Student: The target is cyanoglobin, the hemoglobin-like protein HbN from Actinomycetes.

Target sequence: MTDAADPTTTTPTTDDRPLYDRLGGLPVVTFLAKTLVQRAMLNPTIGHIWNHKTQSEVQEEITSFVEFLGEHWGGPHTYTGRDMATAHRGMGVTEEYWTALFDEIVTPAYAEFGLPEREAKEIDEFLRSFKDVVVGSPTFKDVLVANPEMDVLAGMESVGVHWPASRAAG

Starting binder: MFDFKEFLEERYRPGVMPSREDMNEILRSLVDVFIEVGSDDEDYLRRKMAERREEFAEMFGEFPEAMEVLDRAIIFLFSVWVGR

The two are predicted to dock like this:
Amino acid sequence: MTDAADPTTTTPTTDDRPLYDRLGGLPVVTFLAKTLVQRAMLNPTIGHIWNHKTQSEVQEEITSFVEFLGEHWGGPHTYTGRDMATAHRGMGVTEEYWTALFDEIVTPAYAEFGLPEREAKEIDEFLRSFKDVVVGSPTFKDVLVANPEMDVLAGMESVGVHWPASRAAG
Amino acid sequence: MFDFKEFLEERYRPGVMPSREDMNEILRSLVDVFIEVGSDDEDYLRRKMAERREEFAEMFGEFPEAMEVLDRAIIFLFSVWVGR
Repeated sequence: MTDAADPTTTTPTTDDRPLYDRLGGLPVVTFLAKTLVQRAMLNPTIGHIWNHKTQSEVQEEITSFVEFLGEHWGGPHTYTGRDMATAHRGMGVTEEYWTALFDEIVTPAYAEFGLPEREAKEIDEFLRSFKDVVVGSPTFKDVLVANPEMDVLAGMESVGVHWPASRAAG
Repeated sequence: MFDFKEFLEERYRPGVMPSREDMNEILRSLVDVFIEVGSDDEDYLRRKMAERREEFAEMFGEFPEAMEVLDRAIIFLFSVWVGR
């Protein structure tokens, strides 16, 4: 039992620490972030979104995700990655993909980690708050079809496929 | 009818690393196949991309960075057009 939910105490059980600290800090946030990404990659509905990425890039994504969560949850982190809309632009995340992510990966993880109801609810609300910037933007297919003179490689760079000189510069 | 091997041989030289602009032209030609065929004939797309990968490698196979970008781009195009 966490201190916040322990029914054996006679004092107020409200825990005022940041979510990051209530979860257990870096070890727990890292394990959560890693688990979510790894399960997403193995998921038959959405896993193909990661097919083009190297192991090194996946590790960088996990590290960035830890920084993102840590910063937003009150930990000692600074997220320096792209904003959520830009990071997901062109990926074609649909309502179906979003639903699969939560039903098959995210929500089961809360129970598996034994998260108390309060913390699980806060995490769930936080993650779901990004739906409108992740779901329903034009897919890379739609953009390429609509823009036949578009620099294809620039579009690929936005999803992590870098031309060698571009990677060195940015 | 478009001939990818001829396209490469007319525009680029074996043993010379393609420029970013060259790679963009080559990737556009791959995208055009996906646009023309769509998601309905995945087997044809895979055969065509494998063929073009080999033709690209005949000219640029000594440049692992170029091969990596091509391979990853093809994987991404299948993800986007086909969903696998």

Tutor: Every structure and outcome here is computed, and no binding has been measured.

Student: Does W81F, in the binder's fourth helix, weaken or strengthen predicted binding?

Tutor: Neither; it holds about steady. Phe81 rests against target Lys141 and Leu144 just as Trp81 does, so the smaller ring seems sufficient. We keep the starting design.

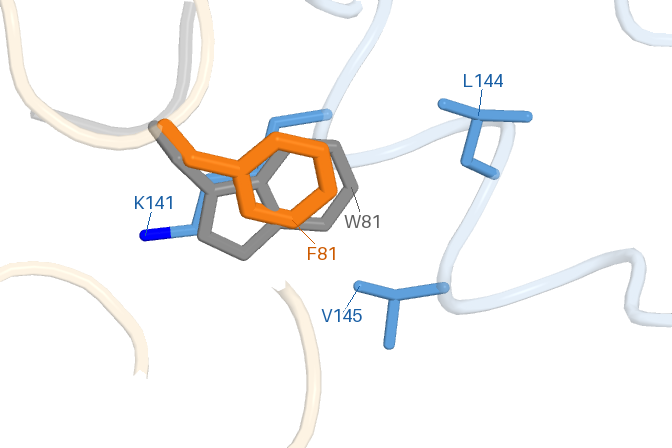
W81F beside target Lys141, Leu144 and Val145, with the old side chain gray, the new one orange and target residues blue. Here and below, any dashes link polar atoms that lie close in one sampled model; the text goes by what most predictions agree on, which may be fewer bonds.

Student: Where does R20N/V80A stand against the starting design?

Tutor: Ahead in predicted binding, so it becomes the best design so far. In the second helix, Asn20 gives up arginine's salt bridge to target Asp151 and contact with Trp163, only grazing Leu153. In the fourth, Ala80 keeps valine's contact with target Phe140 but leaves Lys141, while binder Trp81 now reaches Phe140. A smaller residue 80 may let the helix settle, though neither mutation can be credited alone.

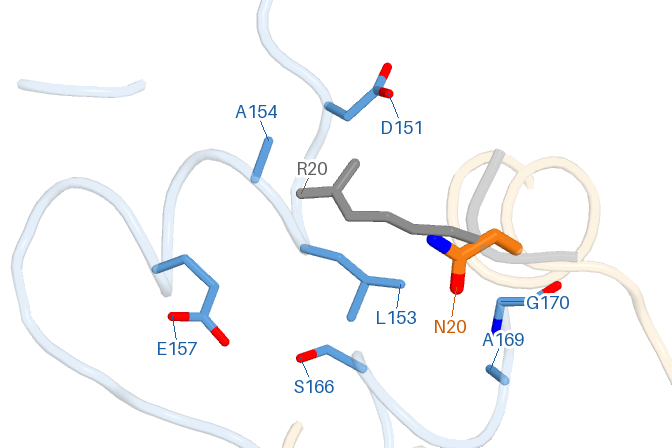
R20N with nearby target residues, including Asp151, Leu153 and Ala154.

Student: Would E68R/R72E be preferred over that design?

Tutor: No, it is predicted to bind far worse. Arg72, on the fourth helix, forms a salt bridge with target Glu57 and a hydrogen bond to the backbone of target His52. Glu72 loses both and probably repels Glu57. Arg68 only brushes target His162, where Glu68 has no lasting contact.

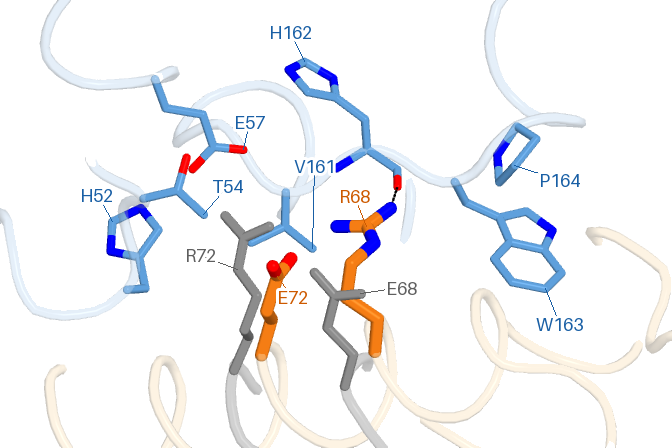
E68R/R72E near target His52, Glu57, His162 and Trp163.

Student: Would E65N help or hurt?

Tutor: It hurts predicted binding badly. Neither residue holds a steady target contact from this spot on the fourth helix, yet the binder shifts, and its Ser79 loses the hydrogen bonds to target His48. The local contacts don't explain this.

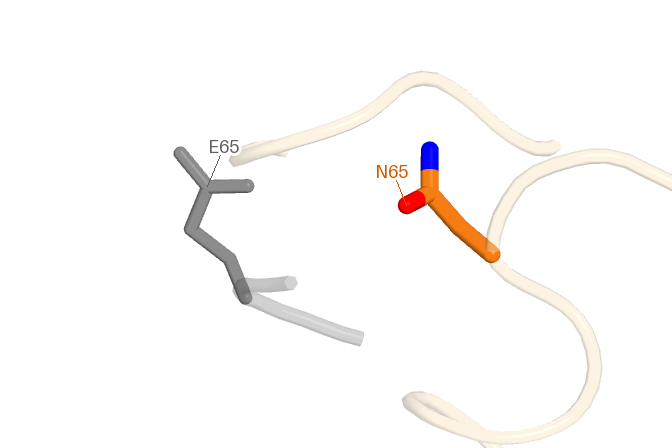
E65N, with the old binder laid onto the new pose and no target residue close enough to draw.

Student: Does N24L/R72Y weaken or strengthen binding?

Tutor: It weakens it greatly in the prediction. Asn24, on the second helix, hydrogen-bonds to target Asp151 and the backbone of Val152 and Leu153; leucine can only lean on Leu153. Tyr72 hydrogen-bonds to target Glu57 but has no charge for a salt bridge. Either loss could be responsible.

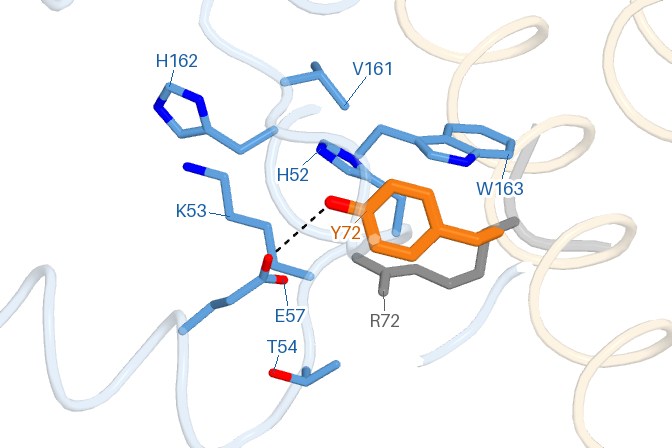
R72Y among target residues including His52, Glu57 and Val161.

Student: Where does A73P stand against the best design so far?

Tutor: About level in predicted binding, so it is not kept. Pro73 sits against target Met156 and Trp163, which alanine only skims. Proline tends to strain helices, which may offset the closer fit.

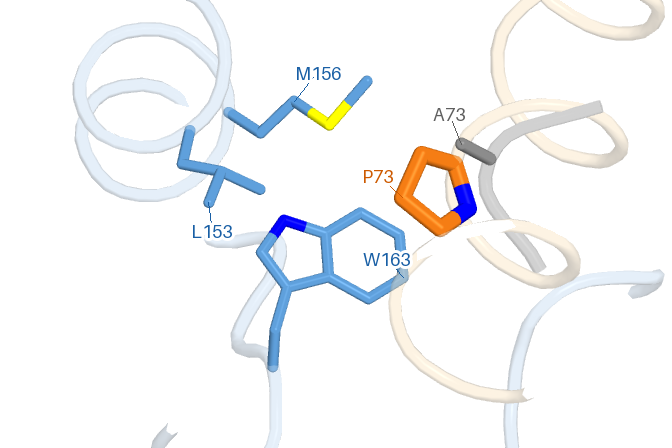
A73P beside target Leu153, Met156 and Trp163.

Student: Would L27R/G83N be preferred?

Tutor: No, the prediction is far worse, with no reliable placement of the binder. Leu27, on the second helix, lies against target Val152 and Leu153, a greasy patch ill suited to a charge. Gly83, in the binder's tail, lightly touches target His48 and Tyr97 and may have little room to grow. Their effects can't be separated.

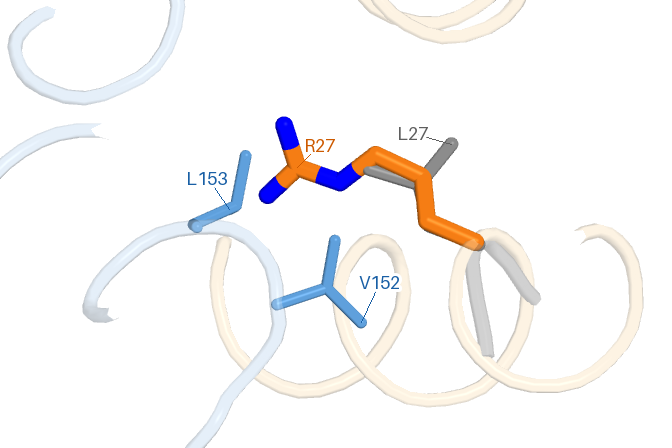
L27R near target Val152 and Leu153, with the variant laid onto the earlier design's pose.

Student: Would V69F/S79D, both in the fourth helix, help or hurt?

Tutor: It hurts predicted binding. Phe69 reaches target Leu153, Val161, His162 and Trp163, where valine makes only glancing contact. But Asp79 loses serine's hydrogen bonds to the side chain and backbone of target His48. That loss may outweigh the added packing.

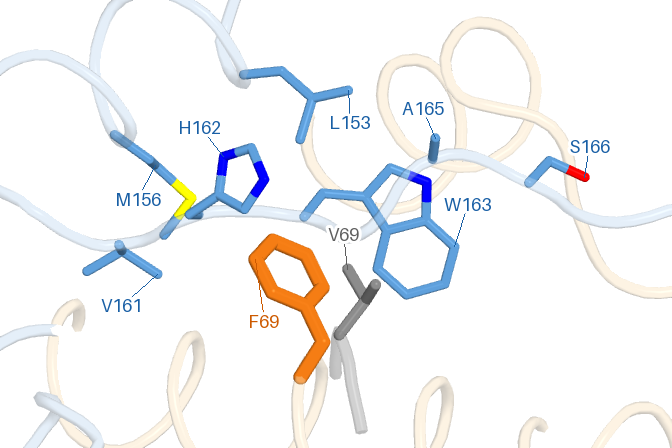
V69F among target residues including Leu153, Val161, His162 and Trp163.

Student: Does A80L/G83N weaken or strengthen binding?

Tutor: It is predicted to weaken it sharply, leaving no trustworthy pose. Ala80 fits against target Phe140, and leucine may crowd it. G83N also appears in the other variant that can't be placed, which makes it a suspect without isolating it.

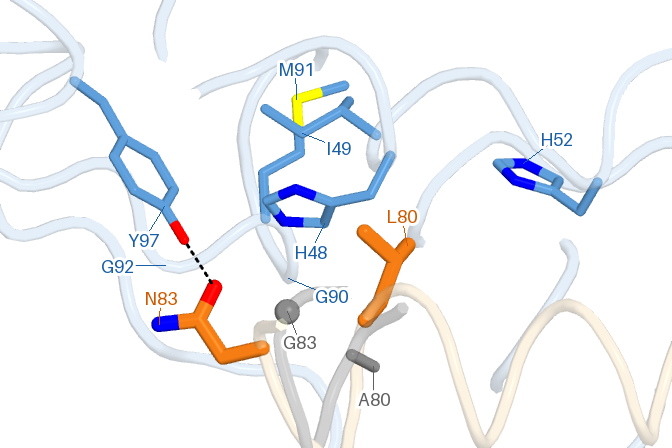
A80L/G83N with target residues including His48, Ile49, His52 and Tyr97.

Student: Where does W81F stand when made on the design carrying R20N/V80A?

Tutor: Ahead in predicted binding, and it joins the best design so far. Phe81 keeps tryptophan's contact with target Lys141 and drops Phe140, while binder Ser79 nestles against target His48. Perhaps the smaller ring lets the helix seat better. The same mutation is neutral in the starting design, so its value seems to depend on context.

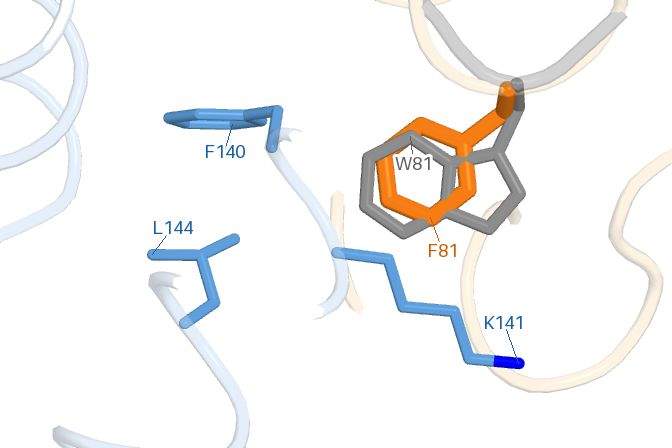
W81F beside target Phe140, Lys141 and Leu144.

Student: Would E65D/R72D be preferred over this new design?

Tutor: No, predicted binding is far worse, and the pose is uncertain. Glu65 has no steady contact to lose, but Arg72 pairs with target Glu57 and hydrogen-bonds to the backbone of target His52 and His162. Aspartate offers a like charge instead. Still, position 65 is sensitive on its own, so both mutations may contribute.

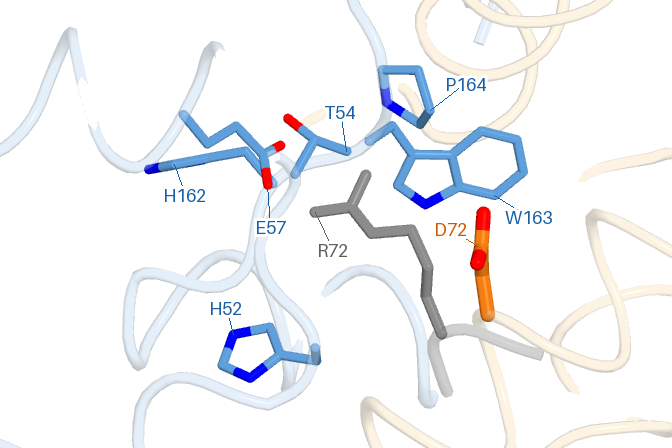
R72D near target His52, Glu57 and His162, with the variant laid onto the earlier design's pose.

Student: Would R72M/G83L help or hurt?

Tutor: It hurts greatly in the prediction. Met72 touches target Trp163 but loses arginine's salt bridge and hydrogen bonds. Leu83 keeps glycine's backbone hydrogen bond to target His48 and adds packing there, while binder Arg84 loses its bond to target Asn51. Length without charge seems insufficient at 72, though Leu83 may share the blame.

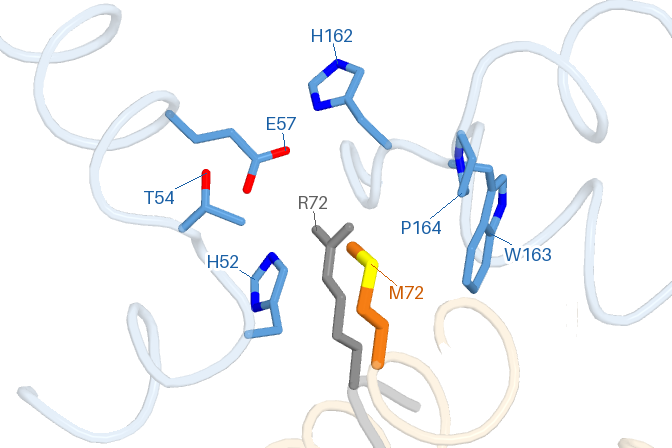
R72M near target His52, Glu57 and Trp163.

Student: Does R84Y, at the binder's C-terminus, weaken or strengthen binding?

Tutor: It weakens predicted binding. The backbone hydrogen bond to target Asn51 survives, but binder Gly83 and Ser79 lose their backbone bond and packing, respectively, with target His48. The ring may unsettle the tail.

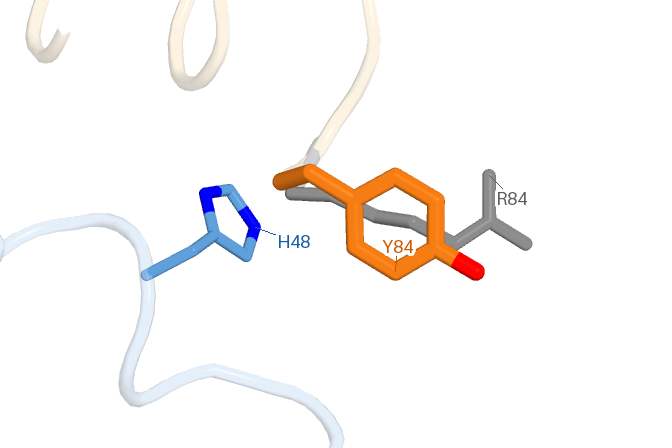
R84Y with target His48.

Student: Where does R72A/G83D stand?

Tutor: Far behind in predicted binding. Ala72 touches target Val161 but cannot replace arginine's polar bonds. Asp83 rests on target His48 without glycine's backbone hydrogen bond. Farther off, binder Leu27 and Val31 lose target Val152, suggesting the disturbance spreads across the interface.

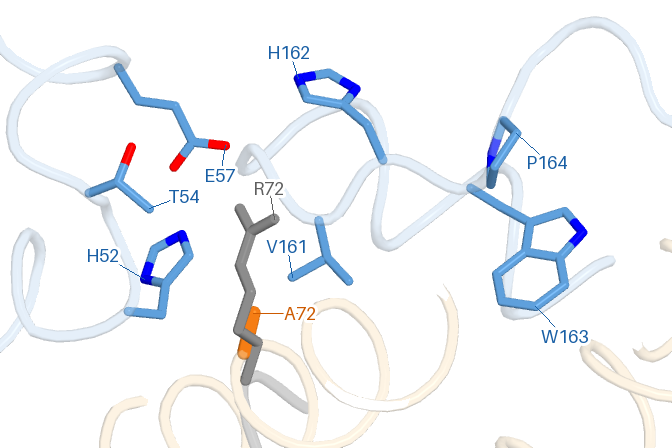
R72A near target His52, Glu57 and Val161.

Student: Would N20R/F76V be preferred?

Tutor: Yes, it is predicted to bind better and becomes the best design so far. Where Asn20 only grazes target Leu153, Arg20 restores the Asp151 salt bridge and lies against Leu153 and Trp163. On the fourth helix, Val76 keeps phenylalanine's contacts with target His52, Phe140 and Met156, trading Val161 for Val159. The restored charge pair, the smaller side chain or both could explain the gain.

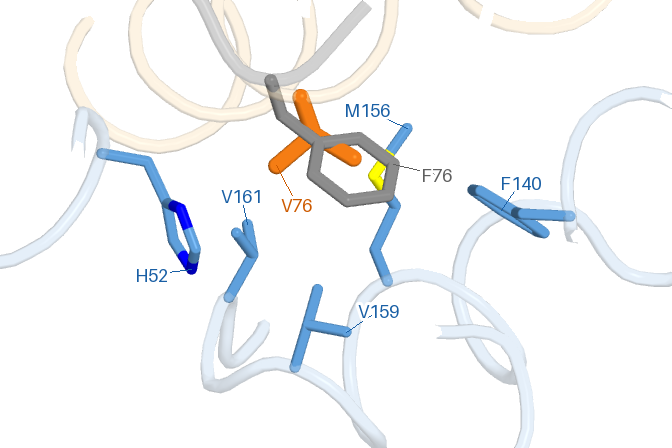
F76V among target His52, Phe140, Met156, Val159 and Val161.

Student: Would D32N/I35V, in the second helix, help or hurt?

Tutor: Neither, really; the prediction hardly moves, and the pair is not kept. Residue 32 has no steady target contact either way, and Val35 meets target Val145 as isoleucine does.

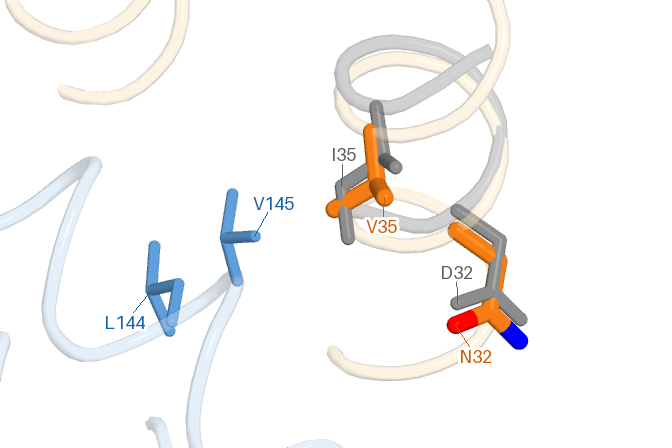
D32N/I35V near target Leu144 and Val145.

Student: Does L30I/F60Y weaken or strengthen binding?

Tutor: Neither; predicted binding stays about the same, so this isn't kept either. These conservative mutations, in the second and third helices, make no lasting target contact before or after.

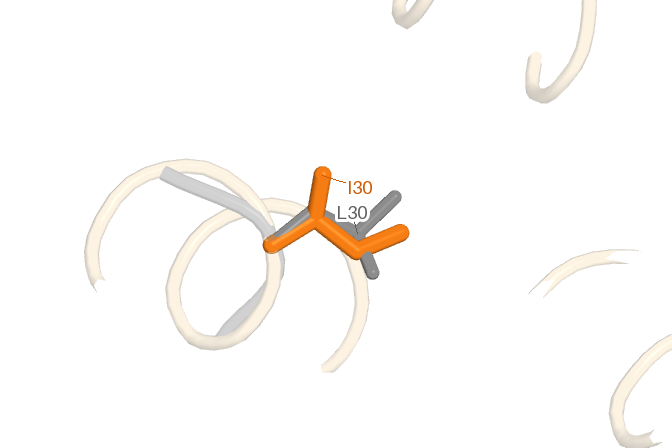
L30I, with no target residue close enough to draw.

Student: Which design comes out best overall?

Tutor: The one carrying F76V/V80A/W81F, with Arg20 back as it began. Its predicted binding is far better than the start's, and its interface is modelled with confidence.

Final binder: MFDFKEFLEERYRPGVMPSREDMNEILRSLVDVFIEVGSDDEDYLRRKMAERREEFAEMFGEFPEAMEVLDRAIIVLFSAFVGR

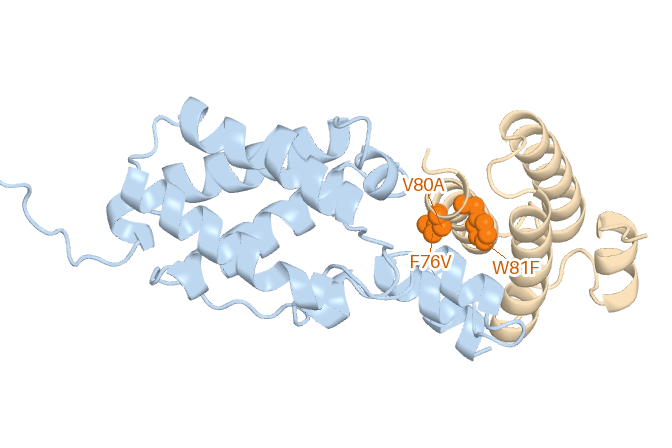
The final complex, with the target pale blue, the binder pale orange and side chains that differ from the start as orange spheres.

Student: So what does this target want from a binder?

Tutor: The predictions favor two helices, each combining nonpolar packing with polar anchors. On the second helix, Arg20 pairs with target Asp151, though it can be spared in some contexts, and Asn24 and Arg28 hydrogen-bond to the backbone of the target loop running from Asn147 toward Leu153. Nonpolar Met23, Leu27, Val31 and Ile35 cover target Trp163, Leu153, Val152, Leu144 and Val145.

On the fourth helix, they favor Arg72 facing target Glu57, Ser79 bonding to target His48, and Glu65, which pairs with target Arg167 in the final model. Around target Phe140, Lys141 and Met156, they favor reduced bulk: Val76, Ala80 and Phe81.

Avoid replacing Arg72 or Gly83, since every such variant is predicted to fare far worse, although each carries a second mutation. Avoid Asn65 and Tyr84 too, and be wary of putting a charge at 27 or 79, or leucine at 24 or 80.